User: A phenylalanine sits on a strand beside an alanine-rich helix in my target, a probable bacterial acetyltransferase. What makes a minibinder better against this site?

The target is: MKANRPMPNIPPFLVPNRIESPRLVLRTFRPDDWPSLHEHYSDAESTRFTFRRALSEGDSWYAMANMVGHWHLRGYGPYAVEEKATGNVLGTVGLWYPKDWPEPEIKWALTRRYWGKGYASEAARAVQAMAKEHLPDVSLISFIHAENAASIALALAVGATFEKEMPFRGATWHIYRHPR

The starting design is: MSKELSDEEYIELAKEAYKEGTEEPGLSKKSVKIFEDFLKEQAKTPQGLALIRRVGINAGKVKKEKEEKKEKS

Backbone model:
Amino acid sequence: MKANRPMPNIPPFLVPNRIESPRLVLRTFRPDDWPSLHEHYSDAESTRFTFRRALSEGDSWYAMANMVGHWHLRGYGPYAVEEKATGNVLGTVGLWYPKDWPEPEIKWALTRRYWGKGYASEAARAVQAMAKEHLPDVSLISFIHAENAASIALALAVGATFEKEMPFRGATWHIYRHPR
Amino acid sequence: MSKELSDEEYIELAKEAYKEGTEEPGLSKKSVKIFEDFLKEQAKTPQGLALIRRVGINAGKVKKEKEEKKEKS
Repeated sequence: MKANRPMPNIPPFLVPNRIESPRLVLRTFRPDDWPSLHEHYSDAESTRFTFRRALSEGDSWYAMANMVGHWHLRGYGPYAVEEKATGNVLGTVGLWYPKDWPEPEIKWALTRRYWGKGYASEAARAVQAMAKEHLPDVSLISFIHAENAASIALALAVGATFEKEMPFRGATWHIYRHPR
Repeated sequence: MSKELSDEEYIELAKEAYKEGTEEPGLSKKSVKIFEDFLKEQAKTPQGLALIRRVGINAGKVKKEKEEKKEKS
């Protein structure tokens, strides 16, 4: 009986599955990334404007599985953000376009103990540069709850500008447009 | 090589960047106050000042690019 081989039936991604910045590697997810992502998702303050609750381990794993699925459905997605010096996974930064989003966005979600070190802006700028090269016909936003001042400041810090607001999930959300 | 601004000057640029980008109808006074209070808290730490400085620097770039587009239209 001949040996079975994995079937490489997955379409190629539209963007690199790995990009780098001075301190960071942005890469597609590995199965063992979920505990590091759970550190973020289990923190109620970090999920205040997304899930609006701390997530269980099961829900955190499902959230990661959704991001992995997004890569396969769209050919791009969020990256795991790995710090070069330690190998630690700091959270996620990358492209996000679920069906109910108005346009594709750059999203960022770093674990709280890594805030205030410029990691999110460094990663976001790396994603901006990657998208300019690999998705030149795609204009990107950041879609941010109107009261999420930290994310708004980050969007402005990486050169995005306010475009409009809209109602979404019972609240007011802002659209910030990234430079092309 | 670029001219450095004082921390207070960067804070004012960050406020102006937000206000210019959010002067459209439909922004609530609550959202504006929350953002301005956030900037005040950020100004209390070196890390927060670095964020404010980055906002101000990019606001200057955006304003310059808008002026250049008007000259071409």

Reply: The structures here are computed, and every effect on binding is a judgment drawn from a modelled interface, with nothing measured. The binder has 73 residues, so any residue numbered above 100 belongs to the target. Each variant builds on the running best, initially the starting design, which has no reliable predicted placement on the target.

User: What does L to P at position 27 do?

Reply: Predicted affinity increases greatly, and this variant becomes the running best. The binder now adopts a definite pose, with P27 in a loop resting against the target's phenylalanine, F162. Proline restricts backbone motion, so it may hold the loop in a shape that suits the aromatic ring.

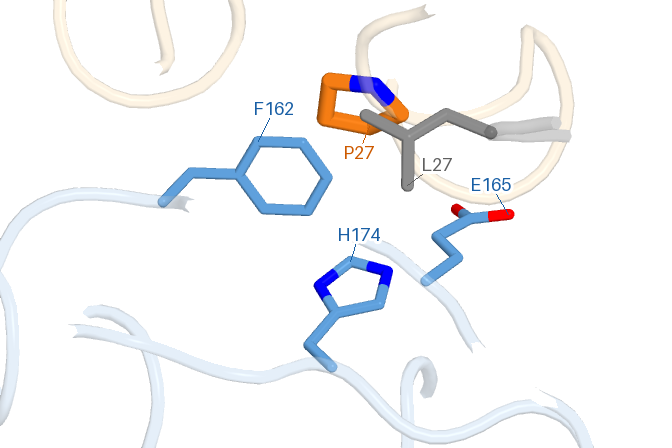
L to P at position 27, with the old side chain gray, the new one orange, and target F162, E165 and H174 blue. Throughout, dashed lines are the polar contacts of just the one model drawn; the discussion ignores those that don't recur across predictions.

User: And T to H at position 22, with V to I at position 62?

Reply: The pair is predicted to be neutral and is not kept. Loop residue 22 retains its backbone hydrogen bond to the backbone of F162, which needs no particular side chain. In helix 3, V62 rests against T161, whereas isoleucine only grazes it.

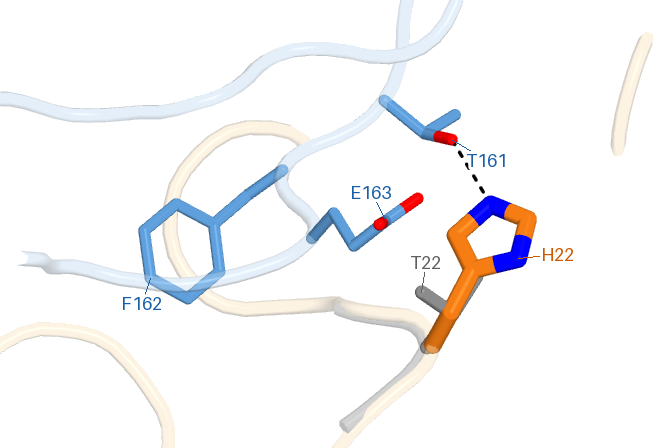
T to H at position 22, with target T161, F162 and E163.

User: How about V to L at position 55 and V to F at position 62?

Reply: Together they are predicted to impair binding. Both helix 3 positions keep their partners: A153, L156 and A157 for residue 55, and T161 for residue 62. Binder S28 and S31 even gain hydrogen bonds to E165 and H174, so the contacts don't explain the decline.

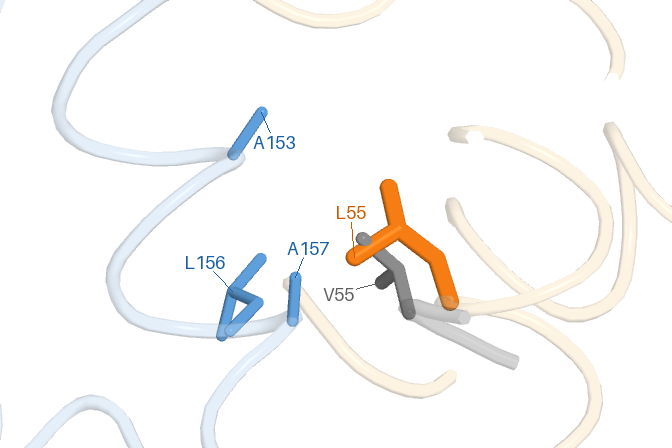
V to L at position 55, with target A153, L156 and A157.

User: What about I to M at position 34?

Reply: Predicted affinity decreases. Either side chain lies against E147 from helix 2. Branched isoleucine may fit more firmly than flexible methionine, though the contacts show no difference.

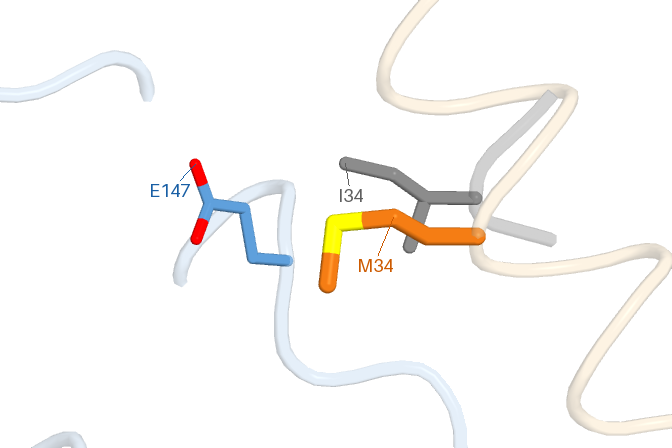
I to M at position 34, with target E147.

User: K to Y at position 30?

Reply: This mutation is predicted to be deleterious. K30, in helix 2, forms a salt bridge with E147, while tyrosine scarcely reaches that glutamate. Losing the charge pairing is the likely cost.

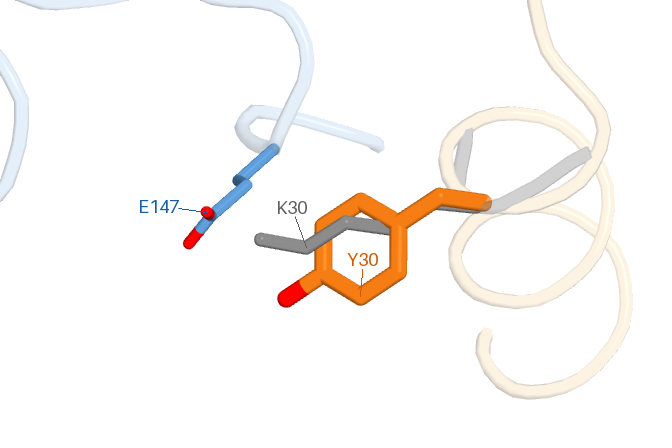
K to Y at position 30, with target E147.

User: What happens with I to R at position 34?

Reply: Predicted affinity decreases sharply. Isoleucine leans on E147, but with arginine the binder has no dependable pose. Despite the nearby negative charge, this spot seems to suit a compact hydrophobic side chain.

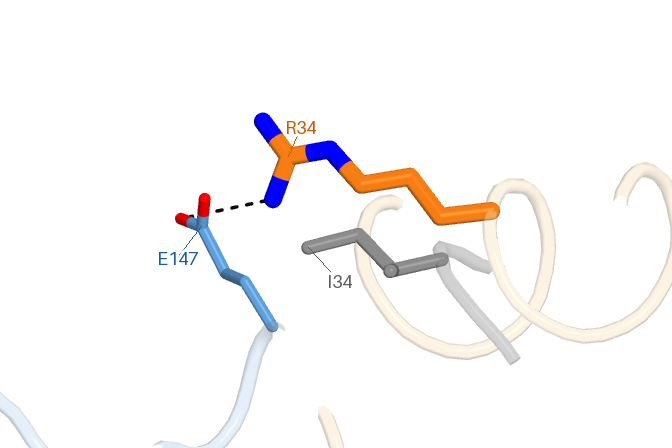
I to R at position 34, with target E147.

User: And G to E at position 21?

Reply: It is predicted to impair binding severely. The loop glycine only brushes F162, yet glutamate leaves the binder's placement uncertain. The loop may need glycine's small size or its unusual backbone angles.

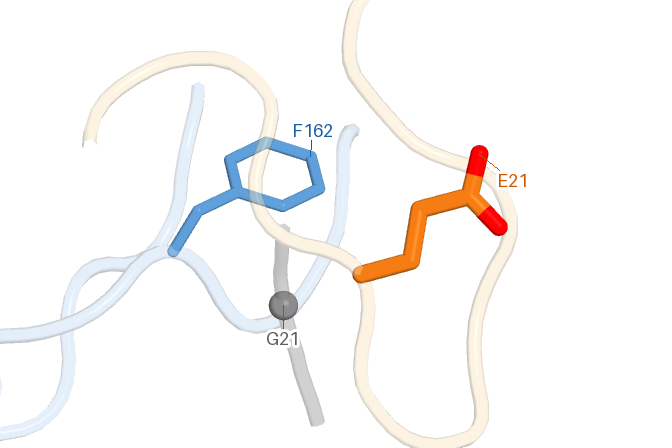
G to E at position 21, with target F162.

User: What about S to T at position 31, plus F to Q at position 35?

Reply: This variant is predicted to be deleterious. In helix 2, residue 31 trades a hydrogen bond to E165 for contact with A146. F35 covers A149, I152, A153 and L156, while polar glutamine reaches only A149 and I152. Either loss could be responsible.

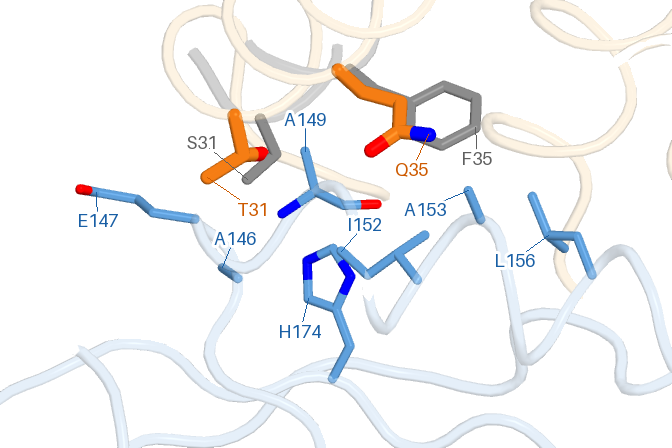
F to Q at position 35 and S to T at position 31, with target residues including A146, A149, I152, A153 and L156.

User: L to K at position 51?

Reply: Predicted affinity decreases. L51 in helix 3 sits against A153, whereas lysine makes no lasting target contact. An alanine methyl group offers a charge nothing to pair with, which probably favors leucine. A new hydrogen bond from binder S31 to H174 does not compensate.

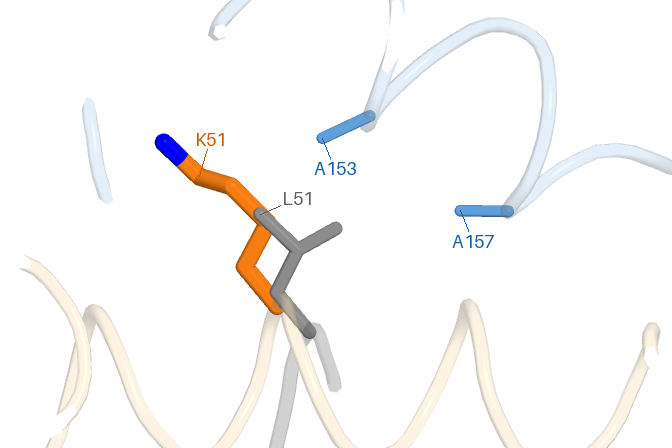
L to K at position 51, with target A153 and A157.

User: How does E to D at position 23 fare?

Reply: It is predicted to impair binding. Loop residue E23 lies against E163 despite their like charges, and the shorter aspartate loses steady contact. The salt bridge from K30 to E147 and the contact of V62 with T161 also disappear, suggesting a shift that extends beyond the loop.

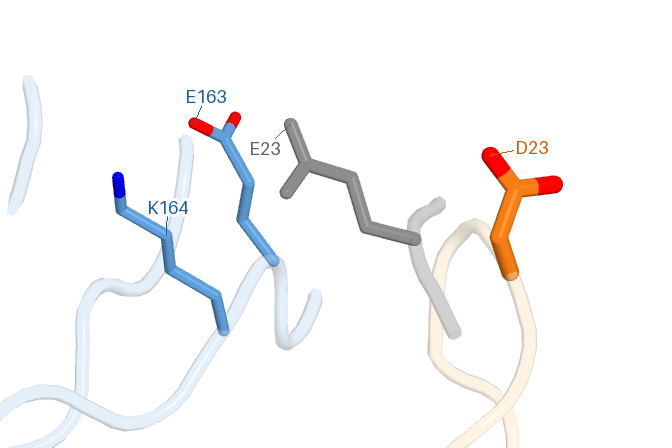
E to D at position 23, with target E163 and K164.

User: What about R to A at position 54, with G to I at position 60?

Reply: The pair is predicted to improve binding greatly, and both mutations join P27 in the running best. R54 skims S121 and A157, and alanine skims only A157. Residue 60 has no stable target contact before or after, so the contacts don't account for the gain. Replacing a glycine might steady helix 3, which holds both positions, but this variant cannot separate their effects.

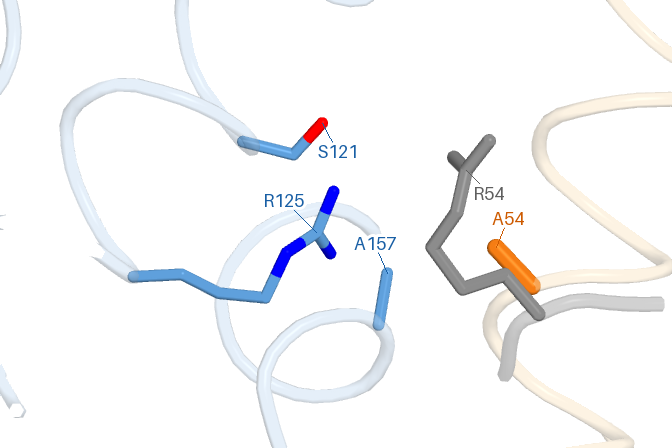
R to A at position 54, with target S121, R125 and A157.

User: F to E at position 35?

Reply: That is predicted to be strongly deleterious. The ring spans A149, I152, A153 and L156, and with glutamate the binder can no longer be placed reliably. Burying a charge against this hydrophobic patch is probably too costly.

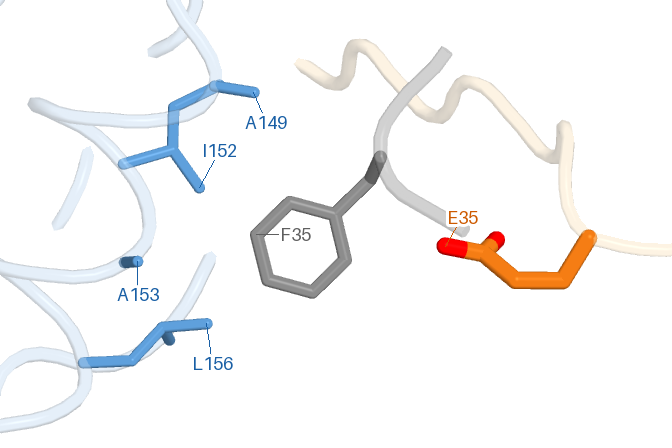
F to E at position 35, with the variant laid onto the earlier pose beside target A149, I152, A153 and L156.

User: And Y to V at position 18, with P to L at position 27?

Reply: Predicted affinity decreases steeply. From helix 1, Y18 reaches I152, L156 and H174, while the smaller valine retains only L156. Leucine at 27 keeps F162 and adds E165 and H174, so touching more residues need not help. Losing the aromatic ring, proline's rigidity or both may explain the drop.

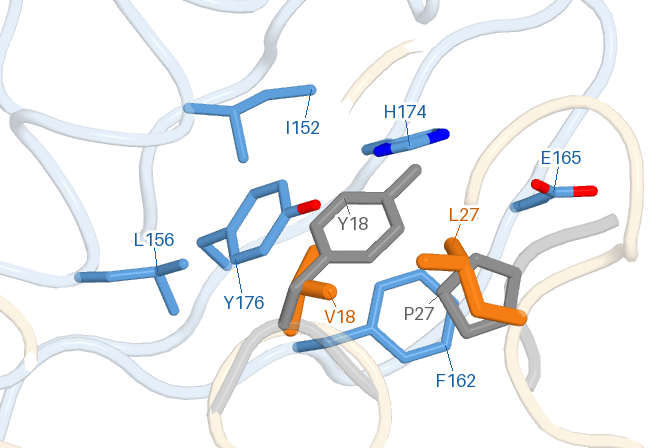
Y to V at position 18 and P to L at position 27, with target I152, L156, F162, E165, H174 and Y176.

User: What about G to V at position 26 and A to I at position 54?

Reply: They are predicted to impair binding substantially. Loop residue 26 still just grazes F162, and isoleucine makes fuller contact with A157. Binder S31 gains a hydrogen bond to H174, while E23 parts from E163. Valine may distort the loop, but neither mutation is tested alone.

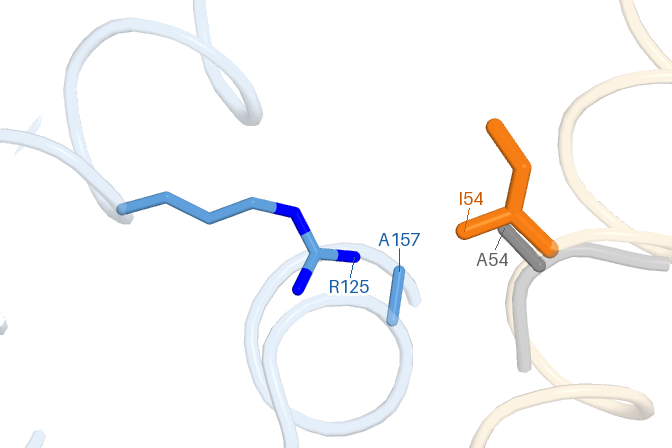
A to I at position 54, with target R125 and A157.

User: S to K at position 31, together with F to M at position 38?

Reply: This combination is predicted to be highly deleterious. In the running best, S31 hydrogen bonds to E165, and F38, also in helix 2, covers A149, A150 and A153. The variant has no trustworthy pose. Lysine may crowd its position, or methionine may cover the alanines less well than a flat ring.

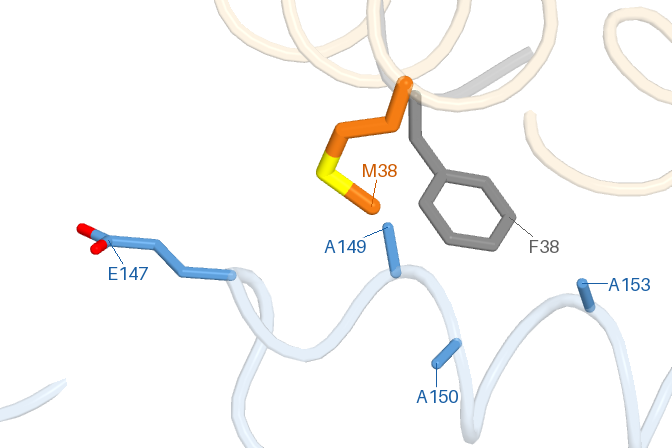
F to M at position 38, with the variant laid onto the earlier pose beside target E147, A149, A150 and A153.

User: What does S to K at position 28 do?

Reply: Predicted affinity decreases. The loop serine has a backbone hydrogen bond with E165, while lysine finds no consistent partner. Binder K29 gains a salt bridge to E165, K30 settles against E147 and S31 against A146, but Y18 loses L156 and E23 loses E163. The interface seems to rearrange into a poorer fit.

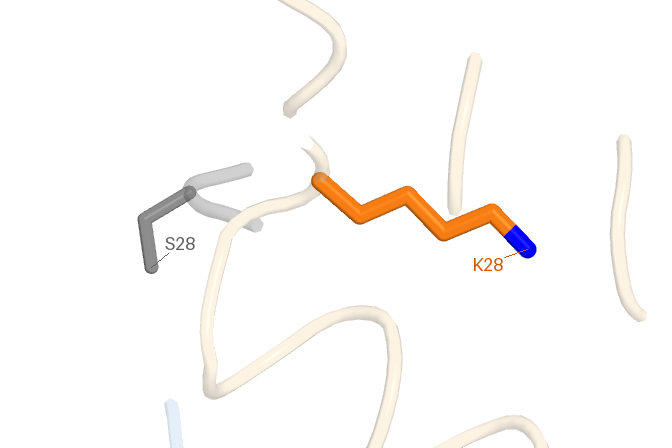
S to K at position 28, with the old binder laid onto the new pose and no target residue near enough to draw.

User: And T to H at position 22 on its own?

Reply: It is predicted to be beneficial and enters the running best. The backbone hydrogen bond with F162 gives way to packing against that residue, plausibly helped by histidine's ring. K30 now nestles against E147 and A54 against A157, while Y18 loses L156 and E23 leaves E163. The earlier neutral result included a mutation at 62 and lacked A54 and I60, and either difference could matter.

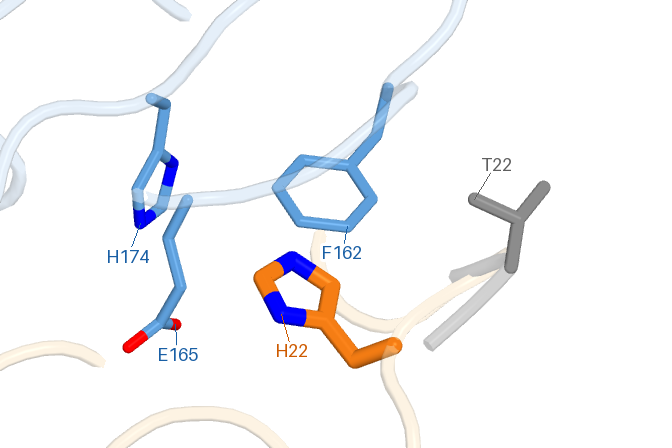
T to H at position 22, with the old binder laid onto the new pose beside target F162, E165 and H174.

User: What about A to R at position 54?

Reply: This reversal is predicted to be neutral, so alanine stays. Both side chains lie against A157. Binder N58 moves a hydrogen bond from the backbone of L156 to that of A157, and V62 gains contact with T161. This suggests that I60 supplies most of the earlier paired gain, although the binder now also carries H22.

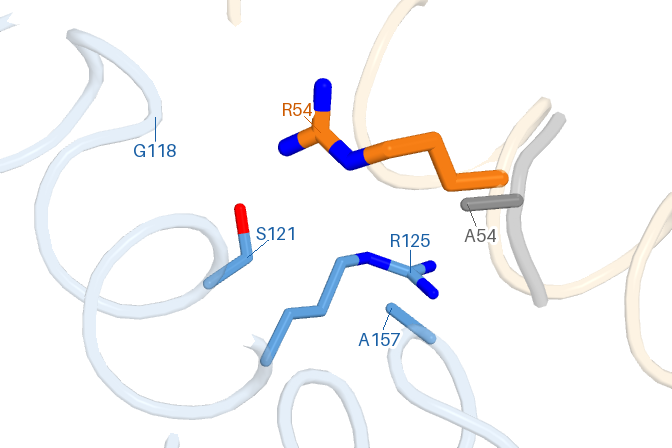
A to R at position 54, with target G118, S121, R125 and A157.

User: Which design is best overall, and what does this target want?

Reply: The best carries T to H at position 22, L to P at position 27, R to A at position 54 and G to I at position 60. Its interface is confidently modelled, and its predicted binding is far better than the starting design's.

Its sequence is: MSKELSDEEYIELAKEAYKEGHEEPGPSKKSVKIFEDFLKEQAKTPQGLALIRAVGINAIKVKKEKEEKKEKS

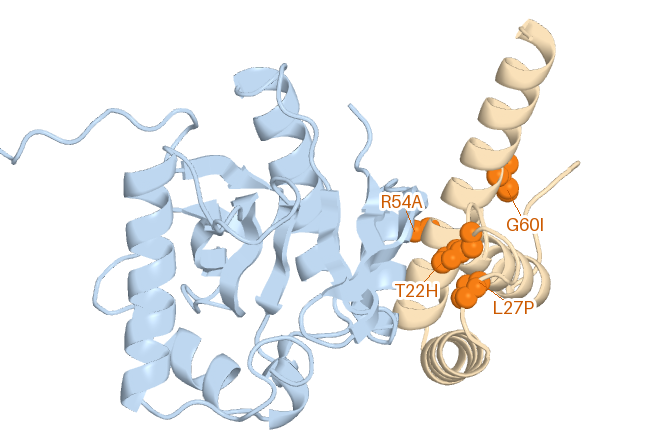
The whole final complex, with the target pale blue, the binder pale orange, and side chains that differ from the start as orange spheres.

The predictions favor hydrophobic cover for the target helix from A149 to A157, supplied by aromatic F35 and F38 and aliphatic L51 and V55, with Y18 reaching I152 and H174. Among these, only positions 35 and 51 are tested singly. At E147, they favor a positive K30 beside a branched, nonpolar I34. Near F162, they favor H22 in a loop that holds G21, E23, P27 and S28. Binder Q47 against G116, and N58 hydrogen bonding to the backbones of L156 and A160, extend the interface but are untested. Position 54 accepts alanine or arginine, and isoleucine at 60 appears to help without steady target contact.

The predictions argue against introducing charge at positions 34, 35 and 51, giving up the salt bridge at 30, or putting long charged side chains at loop positions 21 and 28.